# Nanobody mutations at the interface with a *Paenibacillus larvae* ligase-domain protein

Target, L-amino acid ligase C-terminal domain-containing protein: MGEDFDLRPTKKRGACIRFLLAEKGGTVRQWMGTENVMNIPGVVHFGFDKQVGDTVVMPPEKFMDFRLCYVIVEGDDTDDAILKAEQALANVRCMIE

Starting nanobody (VHH): QVQLQESGGGLVQAGGSLRLSCAASGSFRSILFGGWYRQAPGKQRELVAHSTDTGRTFYADSVKGRFTISRDNAKNTVYLQMNSLKPEDTAVYYCNADVLLEDIRESDYWGQGTQVTVSS

Modelled complex:
């Protein structure tokens, strides 16, 4: 959670990072729904933690290995940034077998 | 620019409880605490508890039911409540977090660690 300030004319007030998390382990076979992520207002970065062919291991066996991709989003406040991040990832799918 | 500081460690008898804290300070836009790790002498650092950005939690089998991770977003602090402590819980405990910096760069940070010693 970042700091909340009154928006001044030159600064954004809210930001967040949000991950798409795997629900099971396996091998990544396909990414779908990634094309519109950067079109969601406020999204400043979209990054992949996994590529096709990578393995995914669930906690508690490995820490952090089930993170698939992420967005960094700015908004009017923290809640706005979170909502936009959820919208950006809503149709992103990662097929794992 | 960003520092994570663990506290709350110490010496406790088996069966006792401790609450660890990890507070973030410095200049950042947001922070996402990942969780708690521990390392005993001569052993690899291991995951103890993890919390996701949506609040889902995961625990190592050895601590499940005894330890609870939680956080206070207003204070930029993550906690580990440790109950029913055992001598095998003796270790240095570390927290980590993903930090979104002022220039919208993401970085992974680790604390310096706090010693927990459980005597029999």
């Amino acid at each position: 959670m970042g700091e909340d300030f009154d928006l001044r004319p030159t600064k954004k007030r809210g930001a967040c990072i949000r991950f798409l998390l795997a629900e099971k382990g396996g091998t990544v076979r396909q990414w779908m729904g990634t094309e519109n992520v950067m079109n969601i207002p406020g999204v400043v970065h979209f990054g992949f933690d996994k590529q096709v062919g990578d393995t995914v291991v669930m906690p508690p066996e490995k820490f952090m290995d089930f993170r698939l991709c992420y967005v960094i989003v700015e908004g009017d406040d923290t809640d706005d940034a979170i909502l936009k991040a959820e919208q950006a990832l809503a149709n992103v799918r990662c097929m794992i077998e | 620019q960003v520092q994570l500081q663990e506290s709350g460690g110490g010496l406790v008898q088996a069966g006792g409880s401790l609450r660890l804290s990890c507070a973030a300070s410095g200049s950042f836009r947001s922070i996402l605490f990942g969780g708690w790790y521990r390392q005993a002498p001569g052993k690899q650092r291991e995951l103890v508890a993890h919390s996701t950005d949506t609040g889902r939690t995961f625990y190592a089998d050895s601590v499940k039911g005894r330890f609870t991770i939680s956080r206070d977003n207003a204070k930029n602090t993550v906690y580990l409540q440790m109950n029913s402590l055992k001598p095998e819980d003796t270790a240095v405990y570390y927290c980590n977090a993903d930090v979104l910096l002022e220039d919208i760069r993401e970085s992974d940070y680790w604390g310096q660690g706090t010693q927990v010693t459980v005597s029999s």

The site comprised target strand residues, including A15–F19, L21, Y70 and I72, and loop residues, including P59, F63, F66 and R67. Initially, the binder's CDR1 and CDR3 lay mainly against the strands, CDR2 spanned strand and loop, and framework residues Y37 and L47 met target F63. Numbering is sequential along each chain rather than by an antibody scheme.

All structures and binding effects were computed, and none was measured. Each candidate was made from and compared with the reference, the best design up to that point.

## L100→F/E102→G

Probably, L100→F/E102→G left the binder holding the target more tightly. In CDR3, F100 kept leucine's contacts with target A15, C16 and I72 and also reached I17, while G102, replacing a glutamate with no steady partner, grazed A15 and I72. The pose shifted: binder R105 gained target I17, F19 and a salt bridge to D49, although the binder lost its contacts with E74 and its D53 packing against R18. The larger ring may have covered the hydrophobic strands better, but neither mutation was tested alone. This candidate became the reference.

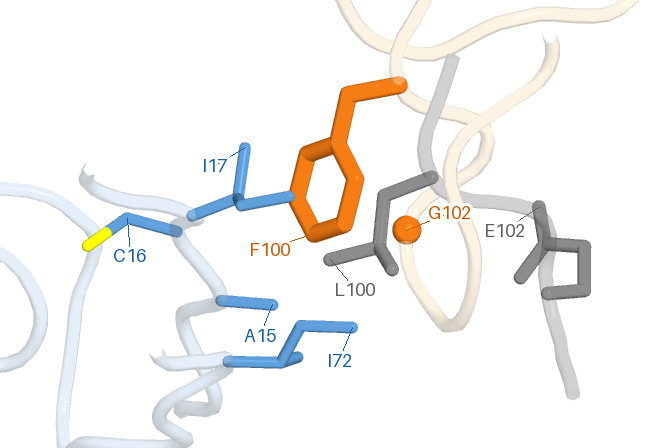
L100→F/E102→G beside target A15, C16, I17 and I72, with old side chains gray, new ones orange and target residues blue. Each close-up shows one of several predicted models, with close polar atoms joined by dashes; the text follows the consensus of the predictions, so the two can differ.

## F58→L

The binder was altered by F58→L, and its predicted grip loosened sharply. In CDR2, F58 had rested against target P59 and F66; with leucine, no reliable bound arrangement emerged. Proline and phenylalanine both stack well against aromatic rings, which suggests that hydrophobicity alone was insufficient here.

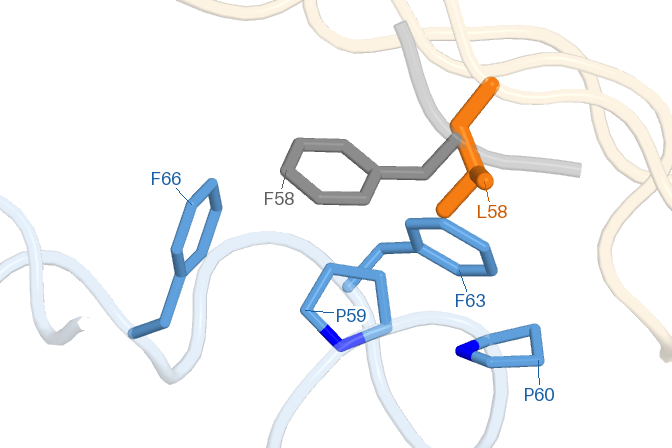
F58→L with target P59, P60, F63 and F66.

## R29→F/T54→E

The predicted verdict on R29→F/T54→E was greatly reduced binding. Binder R29 in CDR1 had only brushed target R13, G14 and A15, and T54 in CDR2 had skimmed R18. The candidate could not be placed with confidence, and such light contacts did not explain why.

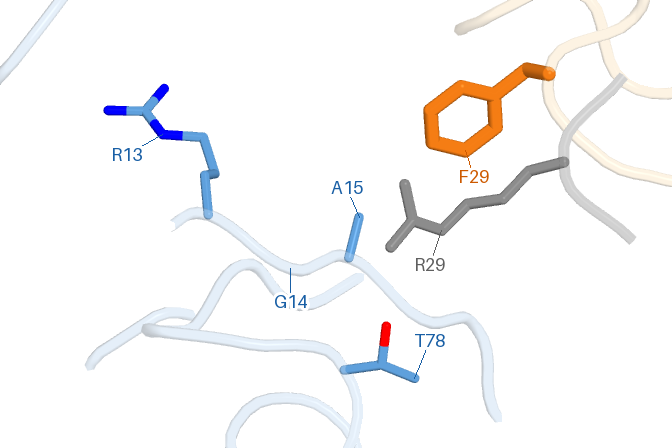
R29→F, overlaid on the reference pose, with target R13, G14, A15 and T78.

## R56→Y

R56→Y probably left the binder much more weakly attached. The CDR2 arginine had lain at the fringe of target L21 and E23, and the tyrosine variant had no dependable pose. Removing a positive charge near acidic E23 may have mattered, although the reference showed no salt bridge there.

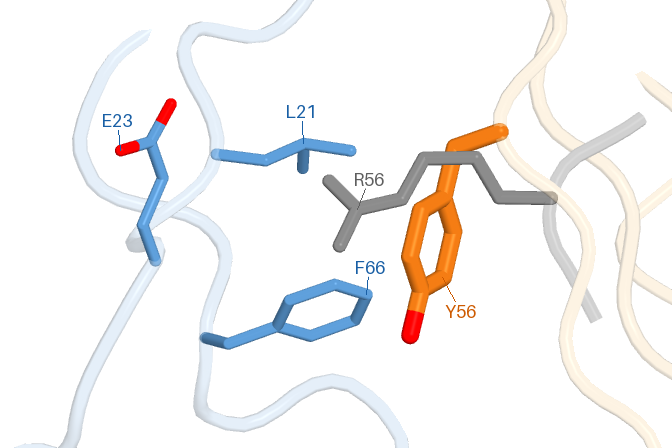
R56→Y with target L21, E23 and F66.

## F33→R/F100→L

With F33→R/F100→L, the modelled grip became far looser. Binder F33 in CDR1 had leaned on target M64, and F100 had covered A15, C16, I17 and I72; the candidate's position was uncertain. Because the starting design had accommodated L100, a charge introduced beside the methionine was the likelier cause, though this was not isolated.

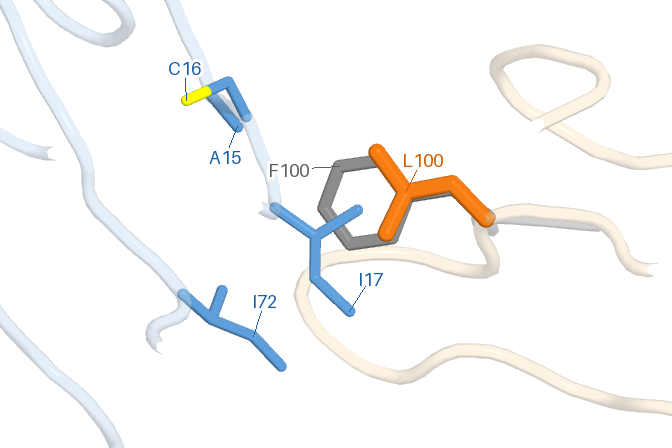
F100→L, overlaid on the reference pose, with target A15, C16, I17 and I72.

## H50→F/F58→Y

For the CDR2 pair H50→F/F58→Y, the computed verdict was improved binding. F50 retained histidine's contacts with target F63 and F66 and added P59, Y58 stayed against P59 and F66, and binder R56 settled onto target L21. A nonpolar ring at position 50 plausibly suited this greasy loop better than a polar imidazole. Both mutations were carried into the new reference.

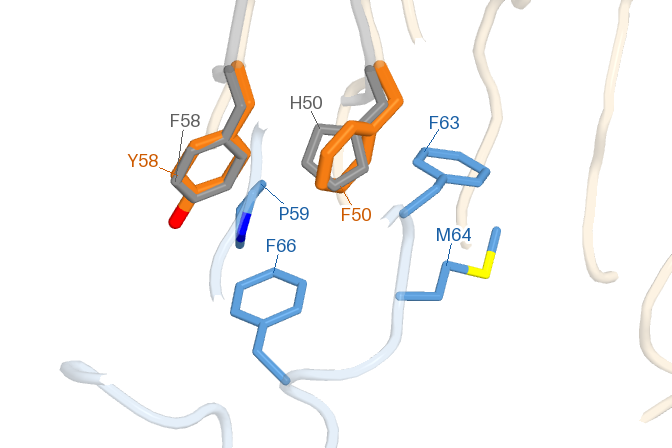
H50→F/F58→Y with target P59, F63, M64 and F66.

## L32→F/R105→L

L32→F/R105→L was expected to leave the binder gripping far less tightly. Binder L32 in CDR1 had contacted target I17 and F19, while R105 had lain along I17, F19 and Y70 and paired with D49, despite the like charge of nearby R67. No trustworthy complex was obtained. Crowding by the new ring or loss of the salt bridge could each have been responsible.

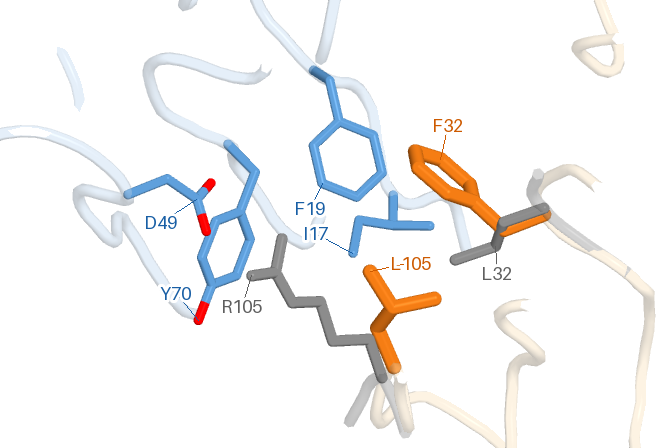
L32→F/R105→L, overlaid on the reference pose, with target I17, F19, D49 and Y70.

## F50→H

The binder was reverted by F50→H, which loosened its predicted hold. Histidine still met target F63 and F66 but not P59, and binder R56 came away from target L21. With Y58 unchanged, this isolated a benefit of phenylalanine at position 50, probably through fuller nonpolar coverage of the loop.

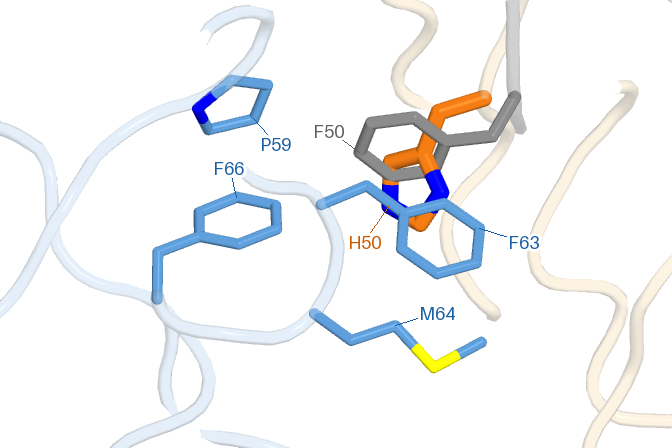
F50→H with target P59, F63, M64 and F66.

## G34→D/D98→Q

The modelled verdict on G34→D/D98→Q was reduced binding. In CDR3, the salt bridge from D98 to target R67 became a hydrogen bond from neutral Q98, and binder R105 lost target I17. Position 34 in CDR1 had no stable partner before or after. The lost charge pairing was a plausible cause, but an effect of D34 on the binder itself could not be excluded.

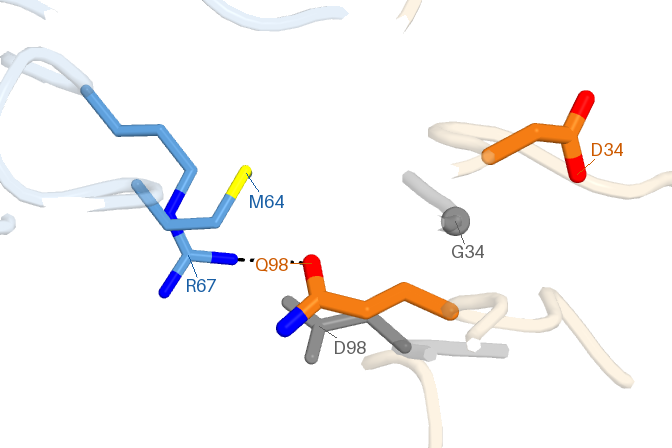
G34→D/D98→Q with target M64 and R67.

## F33→Y/T54→I

In all likelihood, F33→Y/T54→I left the binder holding less tightly. Binder F33 had nestled among target F19, M64 and R67, whereas Y33 kept M64 and exchanged the others for F63. I54 only grazed target R18, against which threonine had packed. The added hydroxyl may have displaced the ring, although either mutation could have contributed.

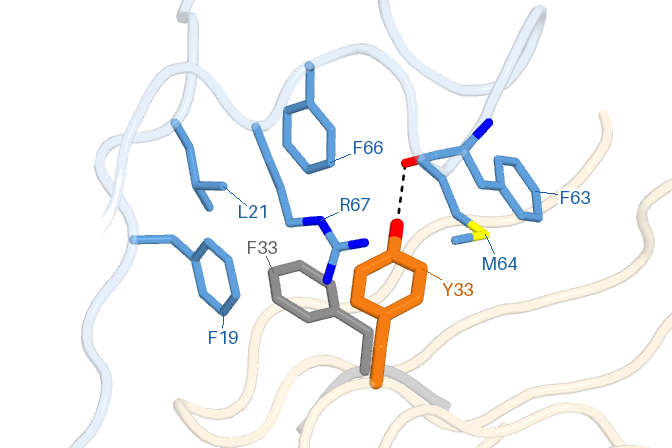
F33→Y with target F19, L21, F63, M64, F66 and R67.

## F50→H/R105→K

Introducing F50→H/R105→K weakened the computed grip. H50 touched target F63 and M64 but lost P59 and F66, and binder R56 again left L21. K105 preserved the packing on target I17, F19 and Y70, but it remained near positive R67 without the salt bridge to D49. Since F50→H was unfavorable alone, any cost of the lysine remained unresolved.

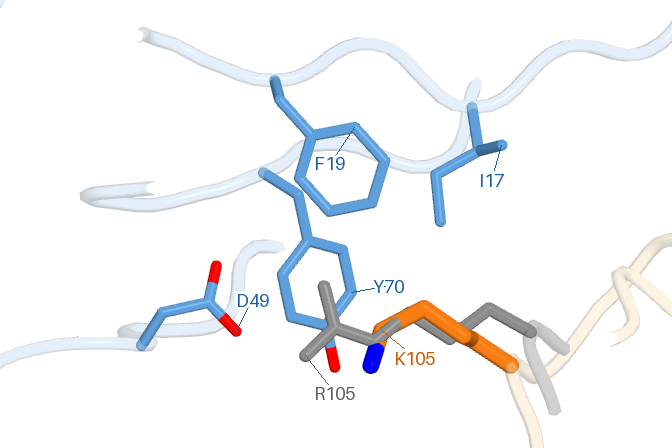
R105→K with target I17, F19, D49 and Y70.

## L32→T

The predicted verdict on L32→T was greatly improved binding. Threonine kept target F19 and gave up I17. Elsewhere, binder R29 gained target A15, T52 replaced R56 against L21, and D53 formed a hydrogen bond to the F19 backbone. The smaller side chain may have let CDR1 and CDR2 seat more closely on the strand, consistent with the poor result for the F32-containing candidate. This design became the reference.

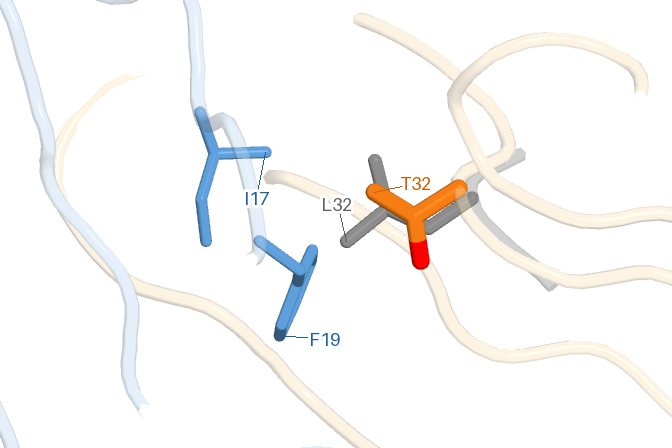
L32→T with target I17 and F19.

## F50→W/Y59→T

F50→W/Y59→T probably left the binder less firmly bound. W50 retained target P59, F63 and F66 but lost M64, which F50 reached in this reference. Binder T59, also in CDR2, gave up tyrosine's faint contact with target P60. The indole may have been too bulky for the loop, though the two effects were not separated.

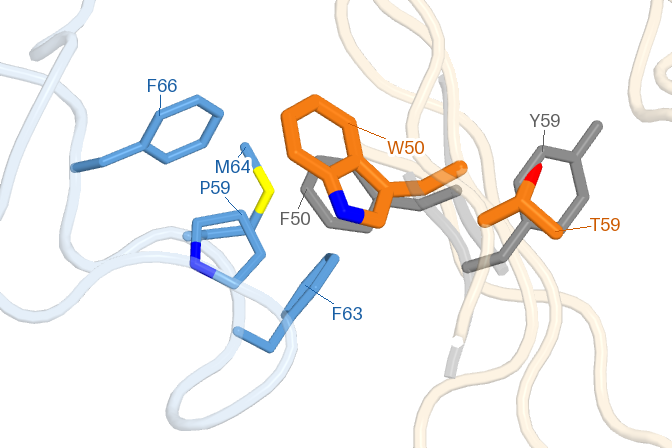
F50→W/Y59→T with target P59, F63, M64 and F66.

## R29→Y/Y58→F

The binder was changed by R29→Y/Y58→F, and its expected hold slackened. Y29 added target G14 to the A15 contact, while F58 met P59 and F66 as tyrosine had. Binder R56 gained a hydrogen bond to the target A22 backbone, and E106 gained F19 and a salt bridge to R67, but T32 lost F19 and R105 lost I17. These losses on the strand may have outweighed the gains; the contacts gave no clear explanation.

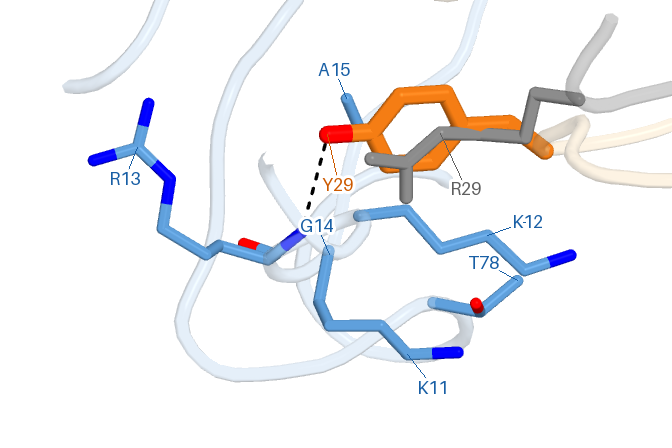
R29→Y with target K11, K12, R13, G14, A15 and T78.

## T52→L/D53→I

The computed verdict on T52→L/D53→I was much weaker binding. In CDR2, T52 had touched target L21, and D53 had both packed against F19 and hydrogen-bonded to its backbone. The candidate found no convincing pose. Larger, purely nonpolar side chains may have crowded the strand and left that backbone group unpaired.

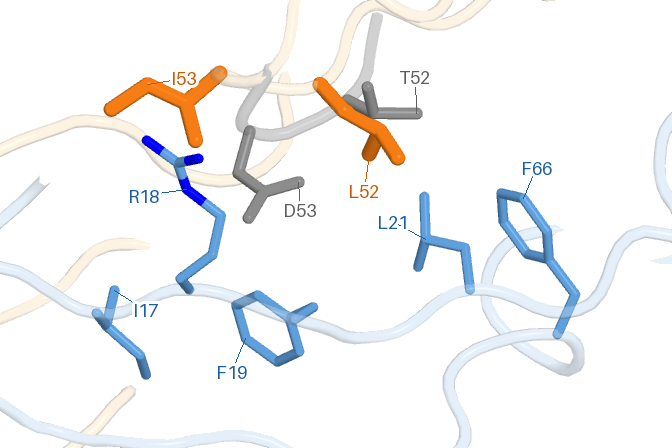
T52→L/D53→I, overlaid on the reference pose, with target I17, R18, F19, L21 and F66.

## D98→M/F100→I

D98→M/F100→I was predicted to leave the binder far less tightly bound. Binder D98 had paired with target R67, and F100 had spanned A15, C16, I17 and I72. The variant could not be positioned reliably, possibly because it gave up both the charge pair and the broad ring.

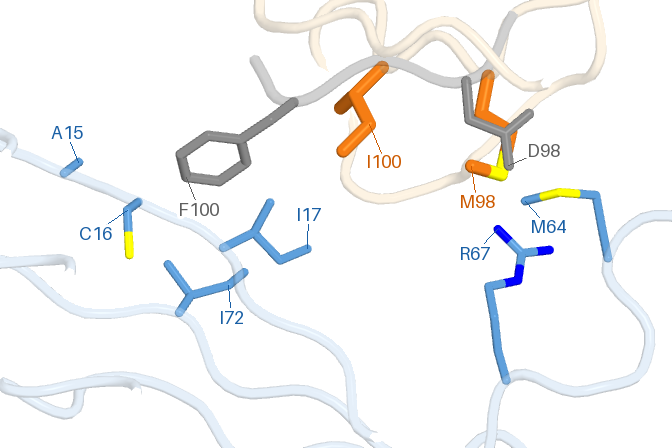
D98→M/F100→I, overlaid on the reference pose, with target A15, C16, I17, M64, R67 and I72.

## Final design and target preferences

The best design was the L32→T candidate, carrying L32→T/H50→F/F58→Y/L100→F/E102→G relative to the start. It had a confidently modelled interface and was predicted to bind far better than the starting nanobody.

Final sequence: QVQLQESGGGLVQAGGSLRLSCAASGSFRSITFGGWYRQAPGKQRELVAFSTDTGRTYYADSVKGRFTISRDNAKNTVYLQMNSLKPEDTAVYYCNADVFLGDIRESDYWGQGTQVTVSS

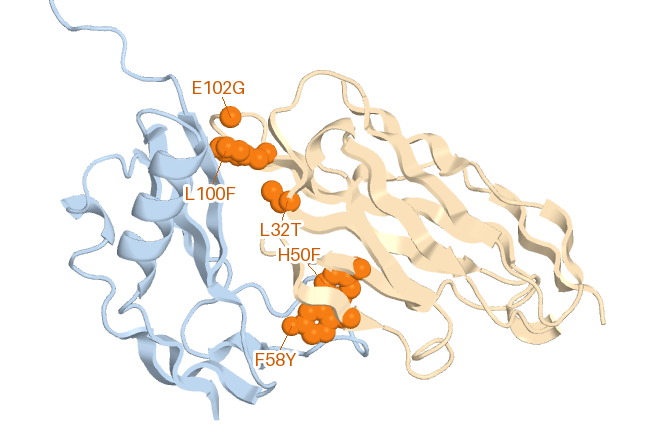
The final complex, with the target pale blue, the binder pale orange and side chains differing from the start as orange spheres.

The predictions favored aromatic coverage of two hydrophobic target surfaces. The loop around P59, F63, M64 and F66 was best served by phenylalanine at binder position 50 and an aromatic ring at 58, supported by F33, Y37 and L47. The strand patch of A15, C16, I17 and I72 was covered by binder F100. Beside target F19, the smaller threonine was strongly preferred to leucine at binder position 32.

The favored design also matched the target's polar groups: binder D98 with R67, R105 with D49, R56 with E23, and D53 with the F19 backbone. Single mutations argued against histidine at 50, leucine at 58 and tyrosine at 56. Paired mutations argued, less conclusively, against added bulk at 32, 50 and 52, replacing F33 or F100, aromatic residues at 29, and removing the charges at 53, 98 and 105.